# Design review: a minibinder for a DUF4158 domain-containing protein

The target is a DUF4158 domain-containing protein from Actinomycetes, possibly a single domain of the full protein. Its site is a largely helical surface of nonpolar side chains interspersed with charged and polar ones.

Target sequence: MVEYLGEQLDIEDVSCVKQYTERKPTAYQHAWEIRDAYAYHEYDDAEWGRKFRTFLHGRAWTHDEGLVALFNQAVGWMRRHRVLLPGVSVLARKVSEVRTAAEKRLHATVSRAAHRADATLPGDLVATLVTPEDARFSELERLRRPPTRTTGTAFARSLERADEIGAFQLGRVRLSQVPPNRLAALARYGLGSKAASLERAEEPKRTAMLTAVMRHLEAKAIDEALDLFQVLMATRLISTAKRATEKERLFTLPQLEKASRMLARGPSPRPHRVLTRRHSGAARVRCC

Starting binder: MSDDYRKLNLNDFTLEEWEKFIELYVRFYPKSDFSQESRKELLDKIKKAILEMFKKQLKKKKK

In silico complex, binder last:
Amino acid sequence: MVEYLGEQLDIEDVSCVKQYTERKPTAYQHAWEIRDAYAYHEYDDAEWGRKFRTFLHGRAWTHDEGLVALFNQAVGWMRRHRVLLPGVSVLARKVSEVRTAAEKRLHATVSRAAHRADATLPGDLVATLVTPEDARFSELERLRRPPTRTTGTAFARSLERADEIGAFQLGRVRLSQVPPNRLAALARYGLGSKAASLERAEEPKRTAMLTAVMRHLEAKAIDEALDLFQVLMATRLISTAKRATEKERLFTLPQLEKASRMLARGPSPRPHRVLTRRHSGAARVRCC
Amino acid sequence: MSDDYRKLNLNDFTLEEWEKFIELYVRFYPKSDFSQESRKELLDKIKKAILEMFKKQLKKKKK
Repeated sequence: MVEYLGEQLDIEDVSCVKQYTERKPTAYQHAWEIRDAYAYHEYDDAEWGRKFRTFLHGRAWTHDEGLVALFNQAVGWMRRHRVLLPGVSVLARKVSEVRTAAEKRLHATVSRAAHRADATLPGDLVATLVTPEDARFSELERLRRPPTRTTGTAFARSLERADEIGAFQLGRVRLSQVPPNRLAALARYGLGSKAASLERAEEPKRTAMLTAVMRHLEAKAIDEALDLFQVLMATRLISTAKRATEKERLFTLPQLEKASRMLARGPSPRPHRVLTRRHSGAARVRCC
Repeated sequence: MSDDYRKLNLNDFTLEEWEKFIELYVRFYPKSDFSQESRKELLDKIKKAILEMFKKQLKKKKK
């Protein structure tokens, strides 16, 4: 209590606080004496209570944090604004309630956006959870699988995968009011879940998770196809150059240097400039 | 829409054809902002170029 109160008051030497609290007055008398001496506001104050709830709800909405992290943010806010801390259990309950409300708001917001985009989209997303009788995996599980080989066949499959995910047209779903971190966390949670667990989830959570997952997969499938293409370009160009005559190798060296430079930059973050002059040249696959 | 990527064999492309892929990739690779929309557009252009070159390969083999 004394150490906690010292942290609340931002007092580096708690001996002053201990001496004050070690007098025979009750803990309630000590609390109001500290409040008056340091111009602190009560937790239950109408104005500051509203300001605190506004902060806490806003924080819980914009950040995907655990209970402890959000609790520490609440304590930090109260210290900065000179608001007396309530009992630990009171504050922990409030933080838990606000965090739960933010999660419910997230699920409802995303699910509603999916329904507004296309009334049939939520049903189509849920249908991906079903495992056909002649298959080992649900449609969602098939779509979650990244390419595992660096072959032309794997690239063709990656293009089909990107087209299959793209057919949901998730760009129609307006999610601009959803914080990106919350949407990304929802997608990560859904990606880590088994199809059976997702199927058992109640609405609106189920549709919200599937929307986030599929939106994420759309981006990821495109990136993975591009990454695989880059590897194939490098592999094929190098392999072809090794088989060429010495004269042909010298002719292809500028192209090899250009490709190596481009591929060494990697897929993320933003691409670097391409430097070299172009050689004379002219100038070329699908889904179901 | 259906397109038969299963018939593609990227191993059949010549060095010259791969050079054209590299030029296309570099030309359309975003220089200032690589948004998700720009990535999708790049992938779409690659798909079209592959299919065009595949059609050209089929014509050459028939001769």

The 63-residue binder meets the site with an N-terminal loop and two helices. Residues numbered up to 63 below are the binder's, and all higher numbers are the target's. Every structure is a model, and every effect on binding is computed from those models rather than measured. Each mutant is built on and compared with the incumbent, the best design so far.

## Tyrosine in place of Asp3, glutamine in place of Asp4

Neither loop aspartate has a steady partner on the target. Swap in tyrosine and glutamine, and the binder ends up predicted to bind more weakly. The mutant has no reliable modelled pose, so contacts cannot explain the loss.

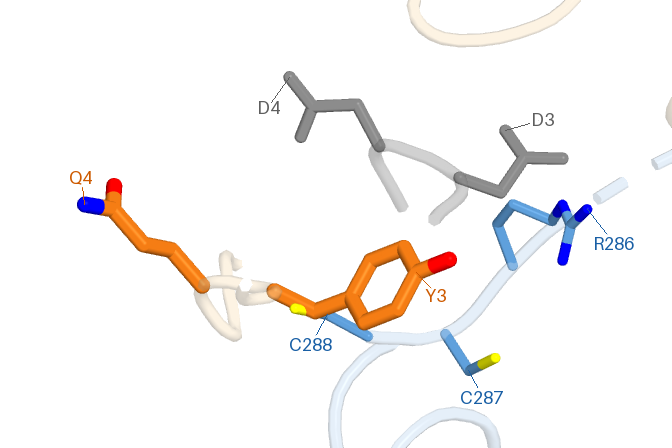
Tyr3 and Gln4, laid onto the earlier pose, with target Arg286, Cys287 and Cys288; close-ups show old side chains gray, new ones orange and target residues blue. Each close-up shows one of several predicted models, with close polar atoms joined by dashes; the text goes by what most predictions agree on, which may be fewer bonds.

## Glutamine in place of Arg6

Arg6, in the loop, grazes target Glu160. Relative to the incumbent, glutamine leaves the predicted interaction about as strong. Gln6 is equally marginal, which suggests the charge adds little. The pose shifts, and binder Leu10 trades Phe155 for Leu232.

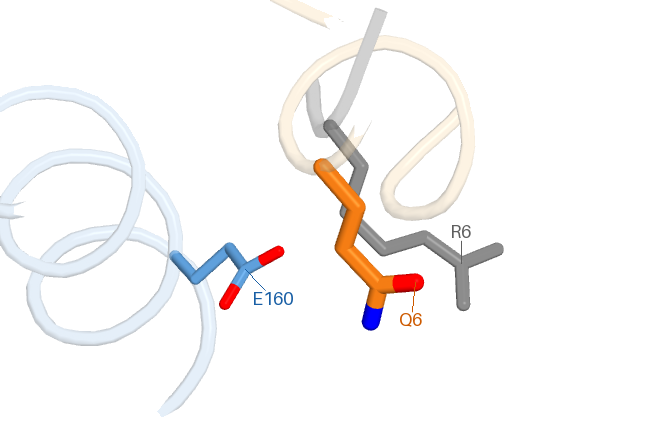
Glutamine in place of Arg6, with target Glu160.

## Phenylalanine in place of Leu10

Leu10 rests against target Gly152 and Phe155. The computed verdict on phenylalanine is neutral for binding. Despite a shifted pose, the ring finds the same partners. The starting design remains the incumbent.

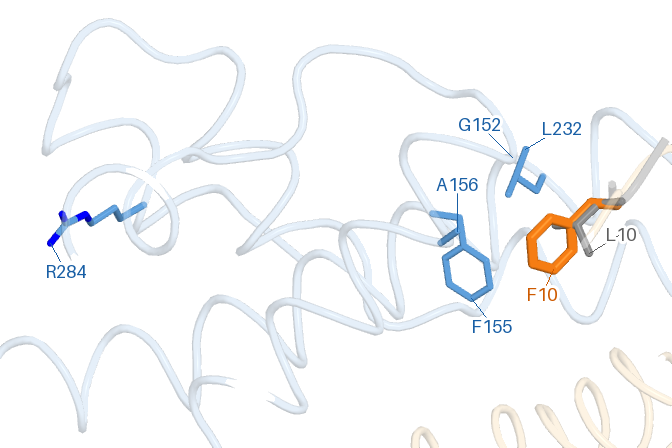
Phenylalanine in place of Leu10, with target Gly152, Phe155 and Leu232.

## Methionine in place of Ile22, tryptophan in place of Tyr25

In the first helix, Ile22 contacts target Met233 and Leu237. Tyr25 lies against Phe229, Gln230 and Met233, hydrogen bonding to Gln230. Swap in methionine and tryptophan, and the result is a stronger predicted binder, which becomes the incumbent.

The pose shifts. Both residues keep their packing partners and reach Met262, while Trp25 adds Leu226 but lacks the hydrogen bond. A longer, flexible chain and a broader ring plausibly cover this nonpolar surface better, though neither can be credited alone. Binder Leu10 again trades Phe155 for Leu232.

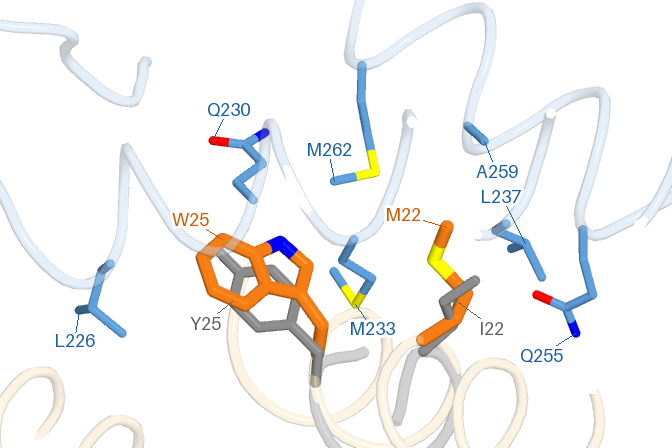
Met22 and Trp25, with target Leu226, Gln230, Met233, Leu237 and Met262.

## Isoleucine in place of Phe21, glutamine in place of Glu23

Phe21 sits against target Phe229, while Glu23 has no lasting contact. Relative to the incumbent, this pair makes the modelled interaction neither stronger nor weaker. In a shifted pose, Ile21 still meets Phe229 and Gln23 brushes Gln255, so position 21 seems not to need a ring.

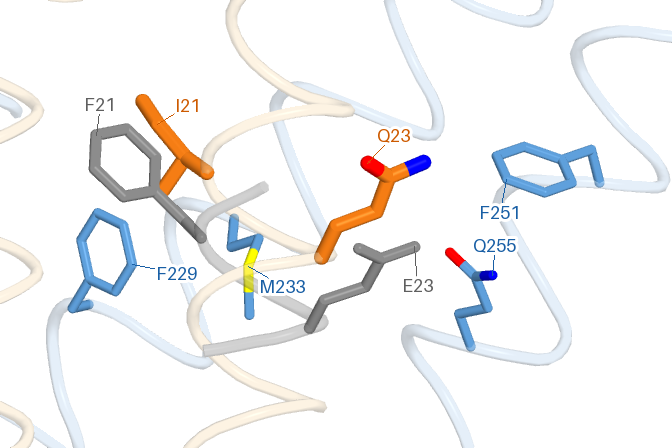
Ile21 and Gln23, with target Phe229 and Gln255.

## Glutamate in place of Asp4, leucine in place of Lys47

Asp4 lies near the like-charged target Glu160. Lys47, in the second helix, leans on Leu159 and forms a salt bridge with Asp163. The predicted verdict is strongly destabilizing for binding.

The pose moves, Glu4 has no steady contact, and Leu47 hardly reaches Leu159. Losing lysine, which offers both a greasy stem and a charged tip, is the likelier cause, although it is not tested separately.

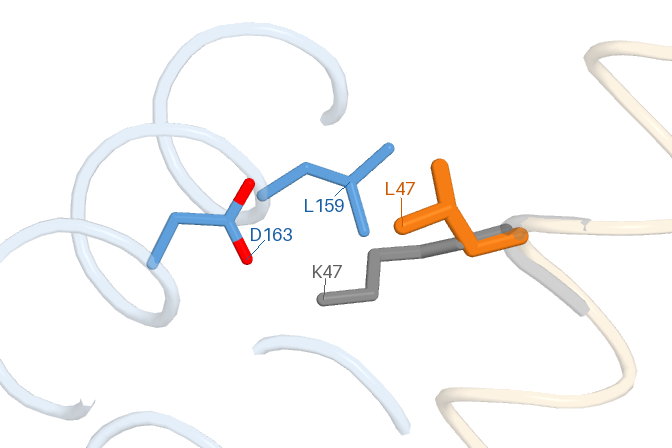
Leucine in place of Lys47, with target Leu159 and Asp163.

## Arginine in place of Glu37, tyrosine in place of Leu42

Glu37 has no stable target contact, and Leu42 touches Leu226. Swap in arginine and tyrosine, and predicted binding ends up weaker. Arg37 finds no partner and Tyr42 still meets Leu226. The pose shifts, perhaps to fit the ring, but the contacts give no clear explanation.

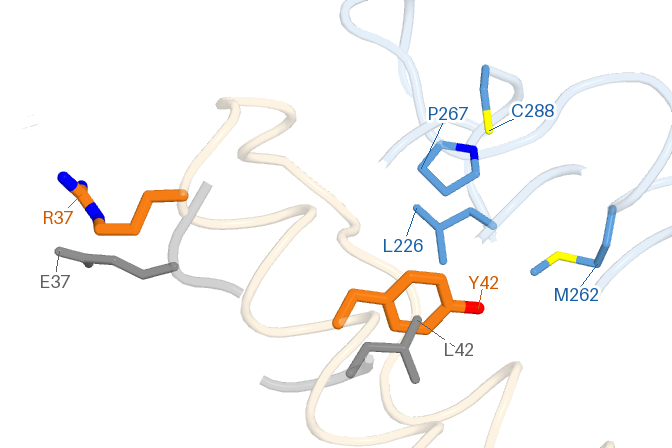
Arg37 and Tyr42, with target Leu226, Met262 and Pro267.

## Valine in place of Glu19

In the incumbent, Glu19 only skims target Leu237. Valine makes the predicted interaction stronger, and this mutant takes over.

Val19 settles against Thr252 and Gln255, while binder Leu15 gains Ala241 and Met22 gains Leu263. A compact, uncharged side chain probably lets the first helix seat better than a carboxylate beside nonpolar surface does.

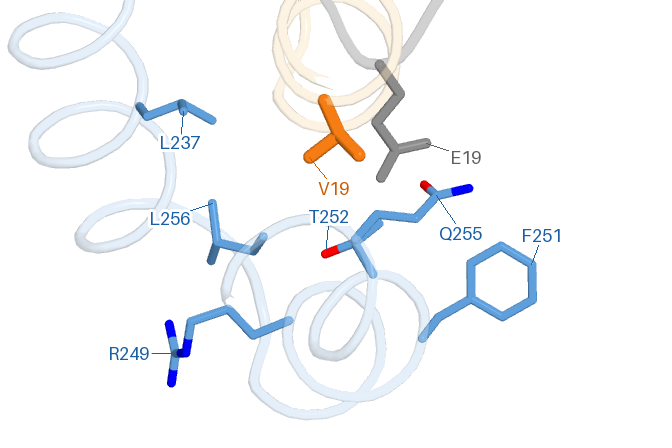
Valine in place of Glu19, with target Leu237, Thr252 and Gln255.

## Phenylalanine in place of Leu10, leucine in place of Phe21

Leu10 now contacts only target Gly152, and Phe21 contacts Phe229. The computed verdict is stabilizing for binding, and both changes join the incumbent.

Phe10 recovers Phe155, Leu21 keeps Phe229, and binder Trp18 exchanges Phe229 for Leu232. The larger ring may span a gap that leucine no longer fills. However, Phe10 alone is neutral in the starting design, so the gain could depend on Leu21 or on the intervening changes.

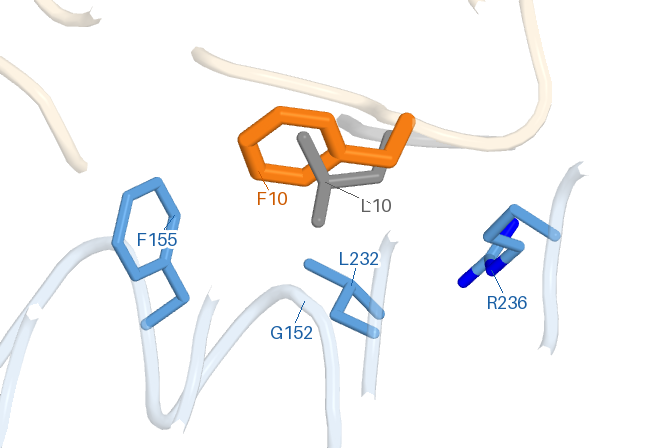
Phenylalanine in place of Leu10, with target Gly152, Phe155 and Leu232.

## Glutamine in place of Arg6, lysine in place of Arg39

Arg6 grazes target Glu160, while Arg39 forms a salt bridge with Asp223 and lies against Leu226. Swap in glutamine and lysine, and the binder is expected to bind much like the incumbent. Gln6 hydrogen bonds to Glu160 without evident benefit, and Lys39 preserves both of arginine's roles.

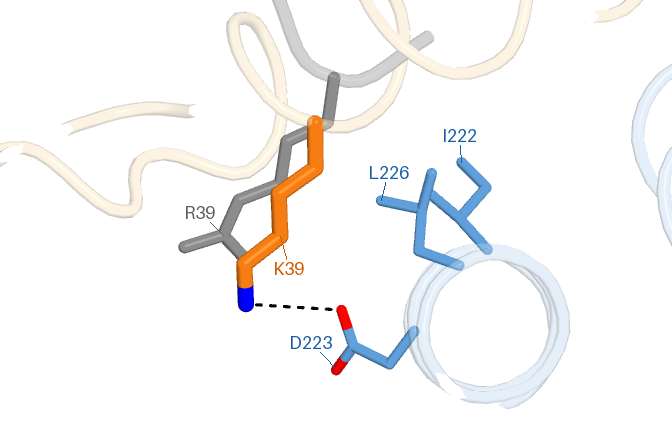
Lysine in place of Arg39, with target Asp223 and Leu226.

## Valine in place of Ile46, glutamate in place of Lys59

Ile46 contacts target Phe229, and Lys59 has no steady partner. Relative to the incumbent, these changes leave predicted binding about level. The shorter valine still reaches Phe229, and Glu59 stays unengaged, which probably explains the tolerance.

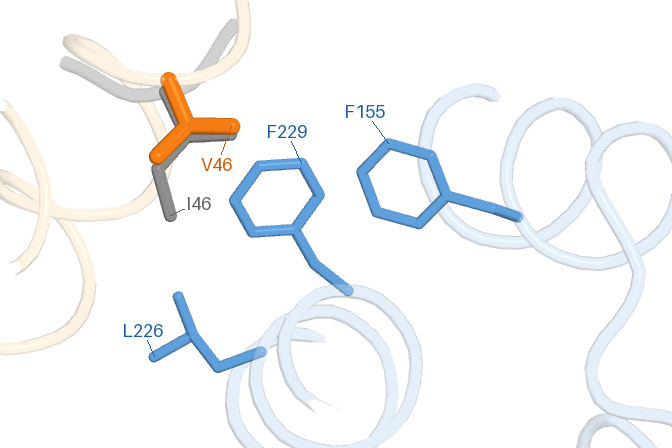
Valine in place of Ile46, with target Phe155, Leu226 and Phe229.

## Glutamine in place of Arg6, asparagine in place of Gln57

Arg6 is at the fringe of target Glu160, and Gln57 makes no lasting contact. The predicted verdict is neutral. Asn57 finds no partner, and Gln6 again hydrogen bonds to Glu160, perhaps merely replacing a weak charge attraction.

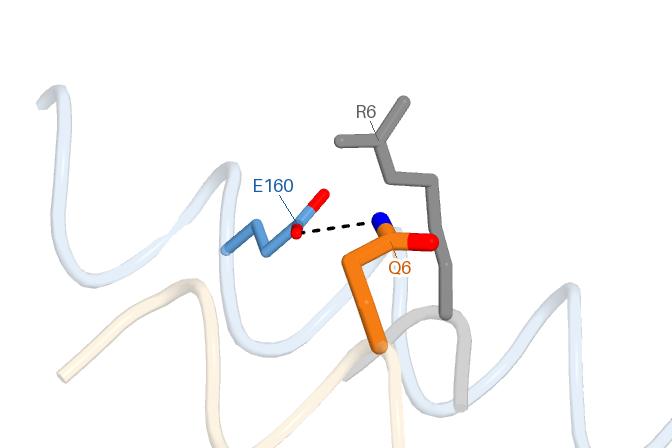
Glutamine in place of Arg6, with target Glu160.

## Glycine in place of Ser32, lysine in place of Arg39

Ser32, between the helices, has no steady target contact, while Arg39 engages Asp223 and Leu226. Swap in glycine and lysine, and modelled binding ends up matching the incumbent's. Gly32 remains uninvolved, and lysine apparently supplies the charge and reach needed.

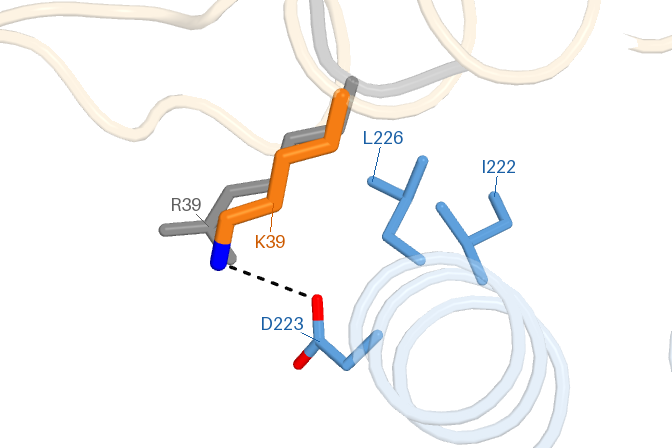
Lysine in place of Arg39, with target Ile222, Asp223 and Leu226.

## Histidine in place of Tyr5, valine in place of Ile46

Tyr5 covers target Ala156, Leu159, Glu160 and Asp163, hydrogen bonding to the last. Ile46 meets Phe229. Relative to the incumbent, this pair weakens the predicted interaction.

His5 holds no steady contact, whereas Val46 keeps Phe229. Since valine is tolerated in an earlier mutant, the lost tyrosine is the probable cause.

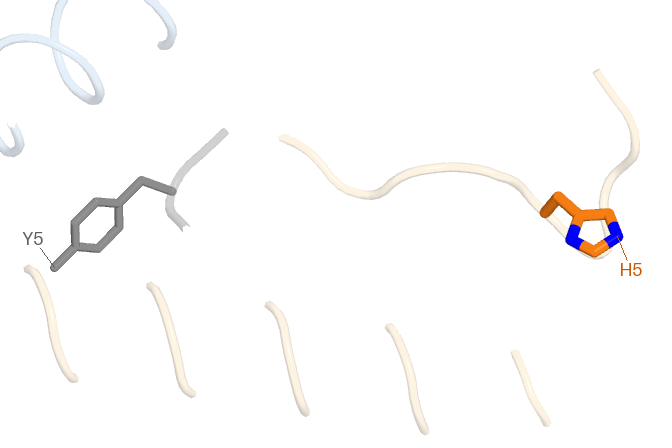
Histidine in place of Tyr5, with the old binder laid onto the new pose and no target residue near enough to draw.

## Histidine in place of Arg39, methionine in place of Leu43

Arg39 pairs with target Asp223 and touches Leu226. Leu43 nestles among Leu159, Ile222, Ala225 and Leu226. The computed verdict is strongly destabilizing.

His39 contacts Ile222 and Leu226 but forms no salt bridge, and Met43 loses Ile222. Histidine, shorter and mostly uncharged, is probably a poor partner for Asp223, though methionine's fit may also contribute.

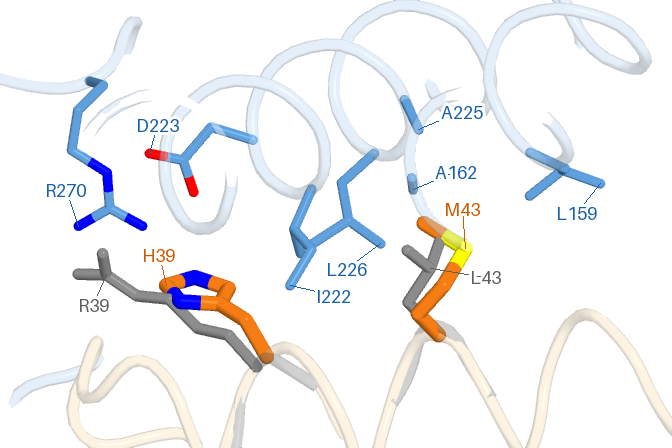
His39 and Met43, with target Leu159, Ile222, Asp223, Ala225 and Leu226.

## Lysine in place of Arg39

Arg39's contacts with target Asp223 and Leu226 are here probed alone. Swap in lysine, and predicted binding ends up essentially unchanged. Both contacts survive, suggesting that either long, positive side chain serves.

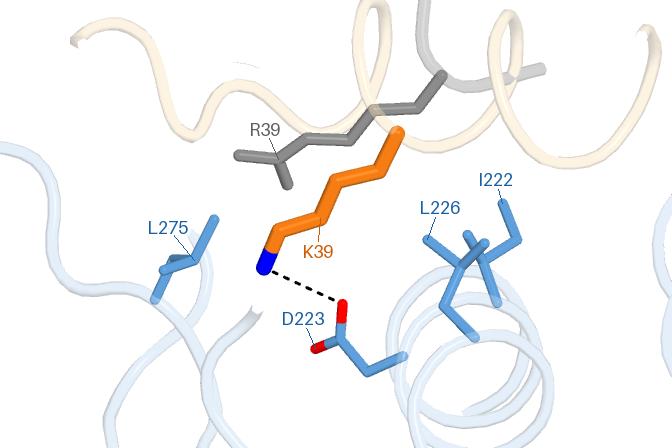
Lysine in place of Arg39, with target Asp223, Leu226 and Leu275.

## Aspartate in place of Tyr5

Tyr5 spans the target from Ala156 to Asp163. Relative to the incumbent, aspartate makes the predicted interaction weaker. Asp5 has no stable contact. Repulsion from Glu160 and Asp163 may contribute, but histidine also disengages, so the missing tyrosine ring and hydroxyl are the simpler explanation.

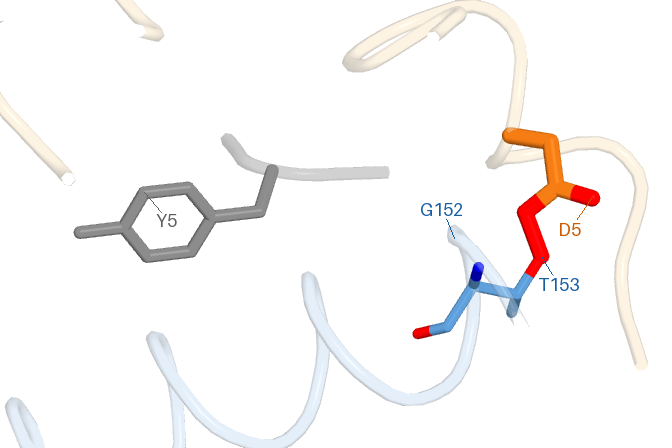
Aspartate in place of Tyr5, with the old binder laid onto the new pose and target Gly152 and Thr153.

## What this target wants from a binder

The best design carries Phe10, Val19, Leu21, Met22 and Trp25. It is predicted to bind far better than the start, with a confidently modelled interface.

Final binder: MSDDYRKLNFNDFTLEEWVKLMELWVRFYPKSDFSQESRKELLDKIKKAILEMFKKQLKKKKK

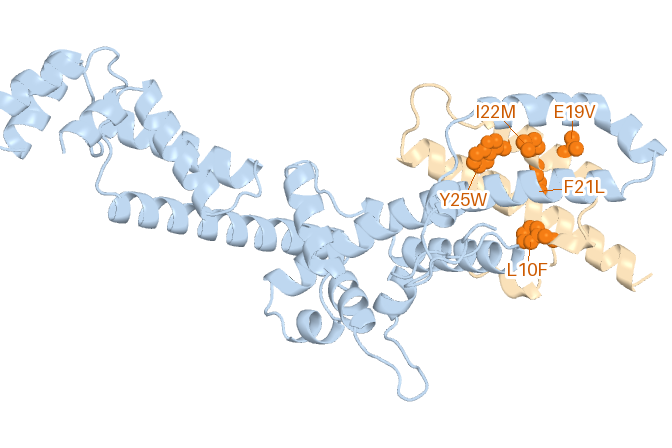
The final complex, with the target pale blue, the binder pale orange and side chains that differ from the start as orange spheres.

The predictions favor broad nonpolar coverage from the first helix. Binder Met22 and Trp25, introduced together, join the unvaried Trp18 around target Met233, with Leu21 on Phe229 and a compact, uncharged Val19 beside Gln255. In the loop, they favor Tyr5 over the Leu159 patch and, in this background, Phe10 against Phe155.

On the second helix, they favor long, positive side chains facing the target's aspartates: arginine or lysine at 39 for Asp223, and lysine at 47 for Asp163. Leucines at 42 and 43 are best kept against Leu226, while 46 accepts isoleucine or valine. The changes tried at 6, 23, 32, 57 and 59 make little predicted difference.

The models argue against replacing Tyr5 with histidine or aspartate, and against giving up either salt bridge, although both large losses come from paired changes. Even residues without steady contacts deserve caution, since replacing Asp3 and Asp4 together weakens predicted binding.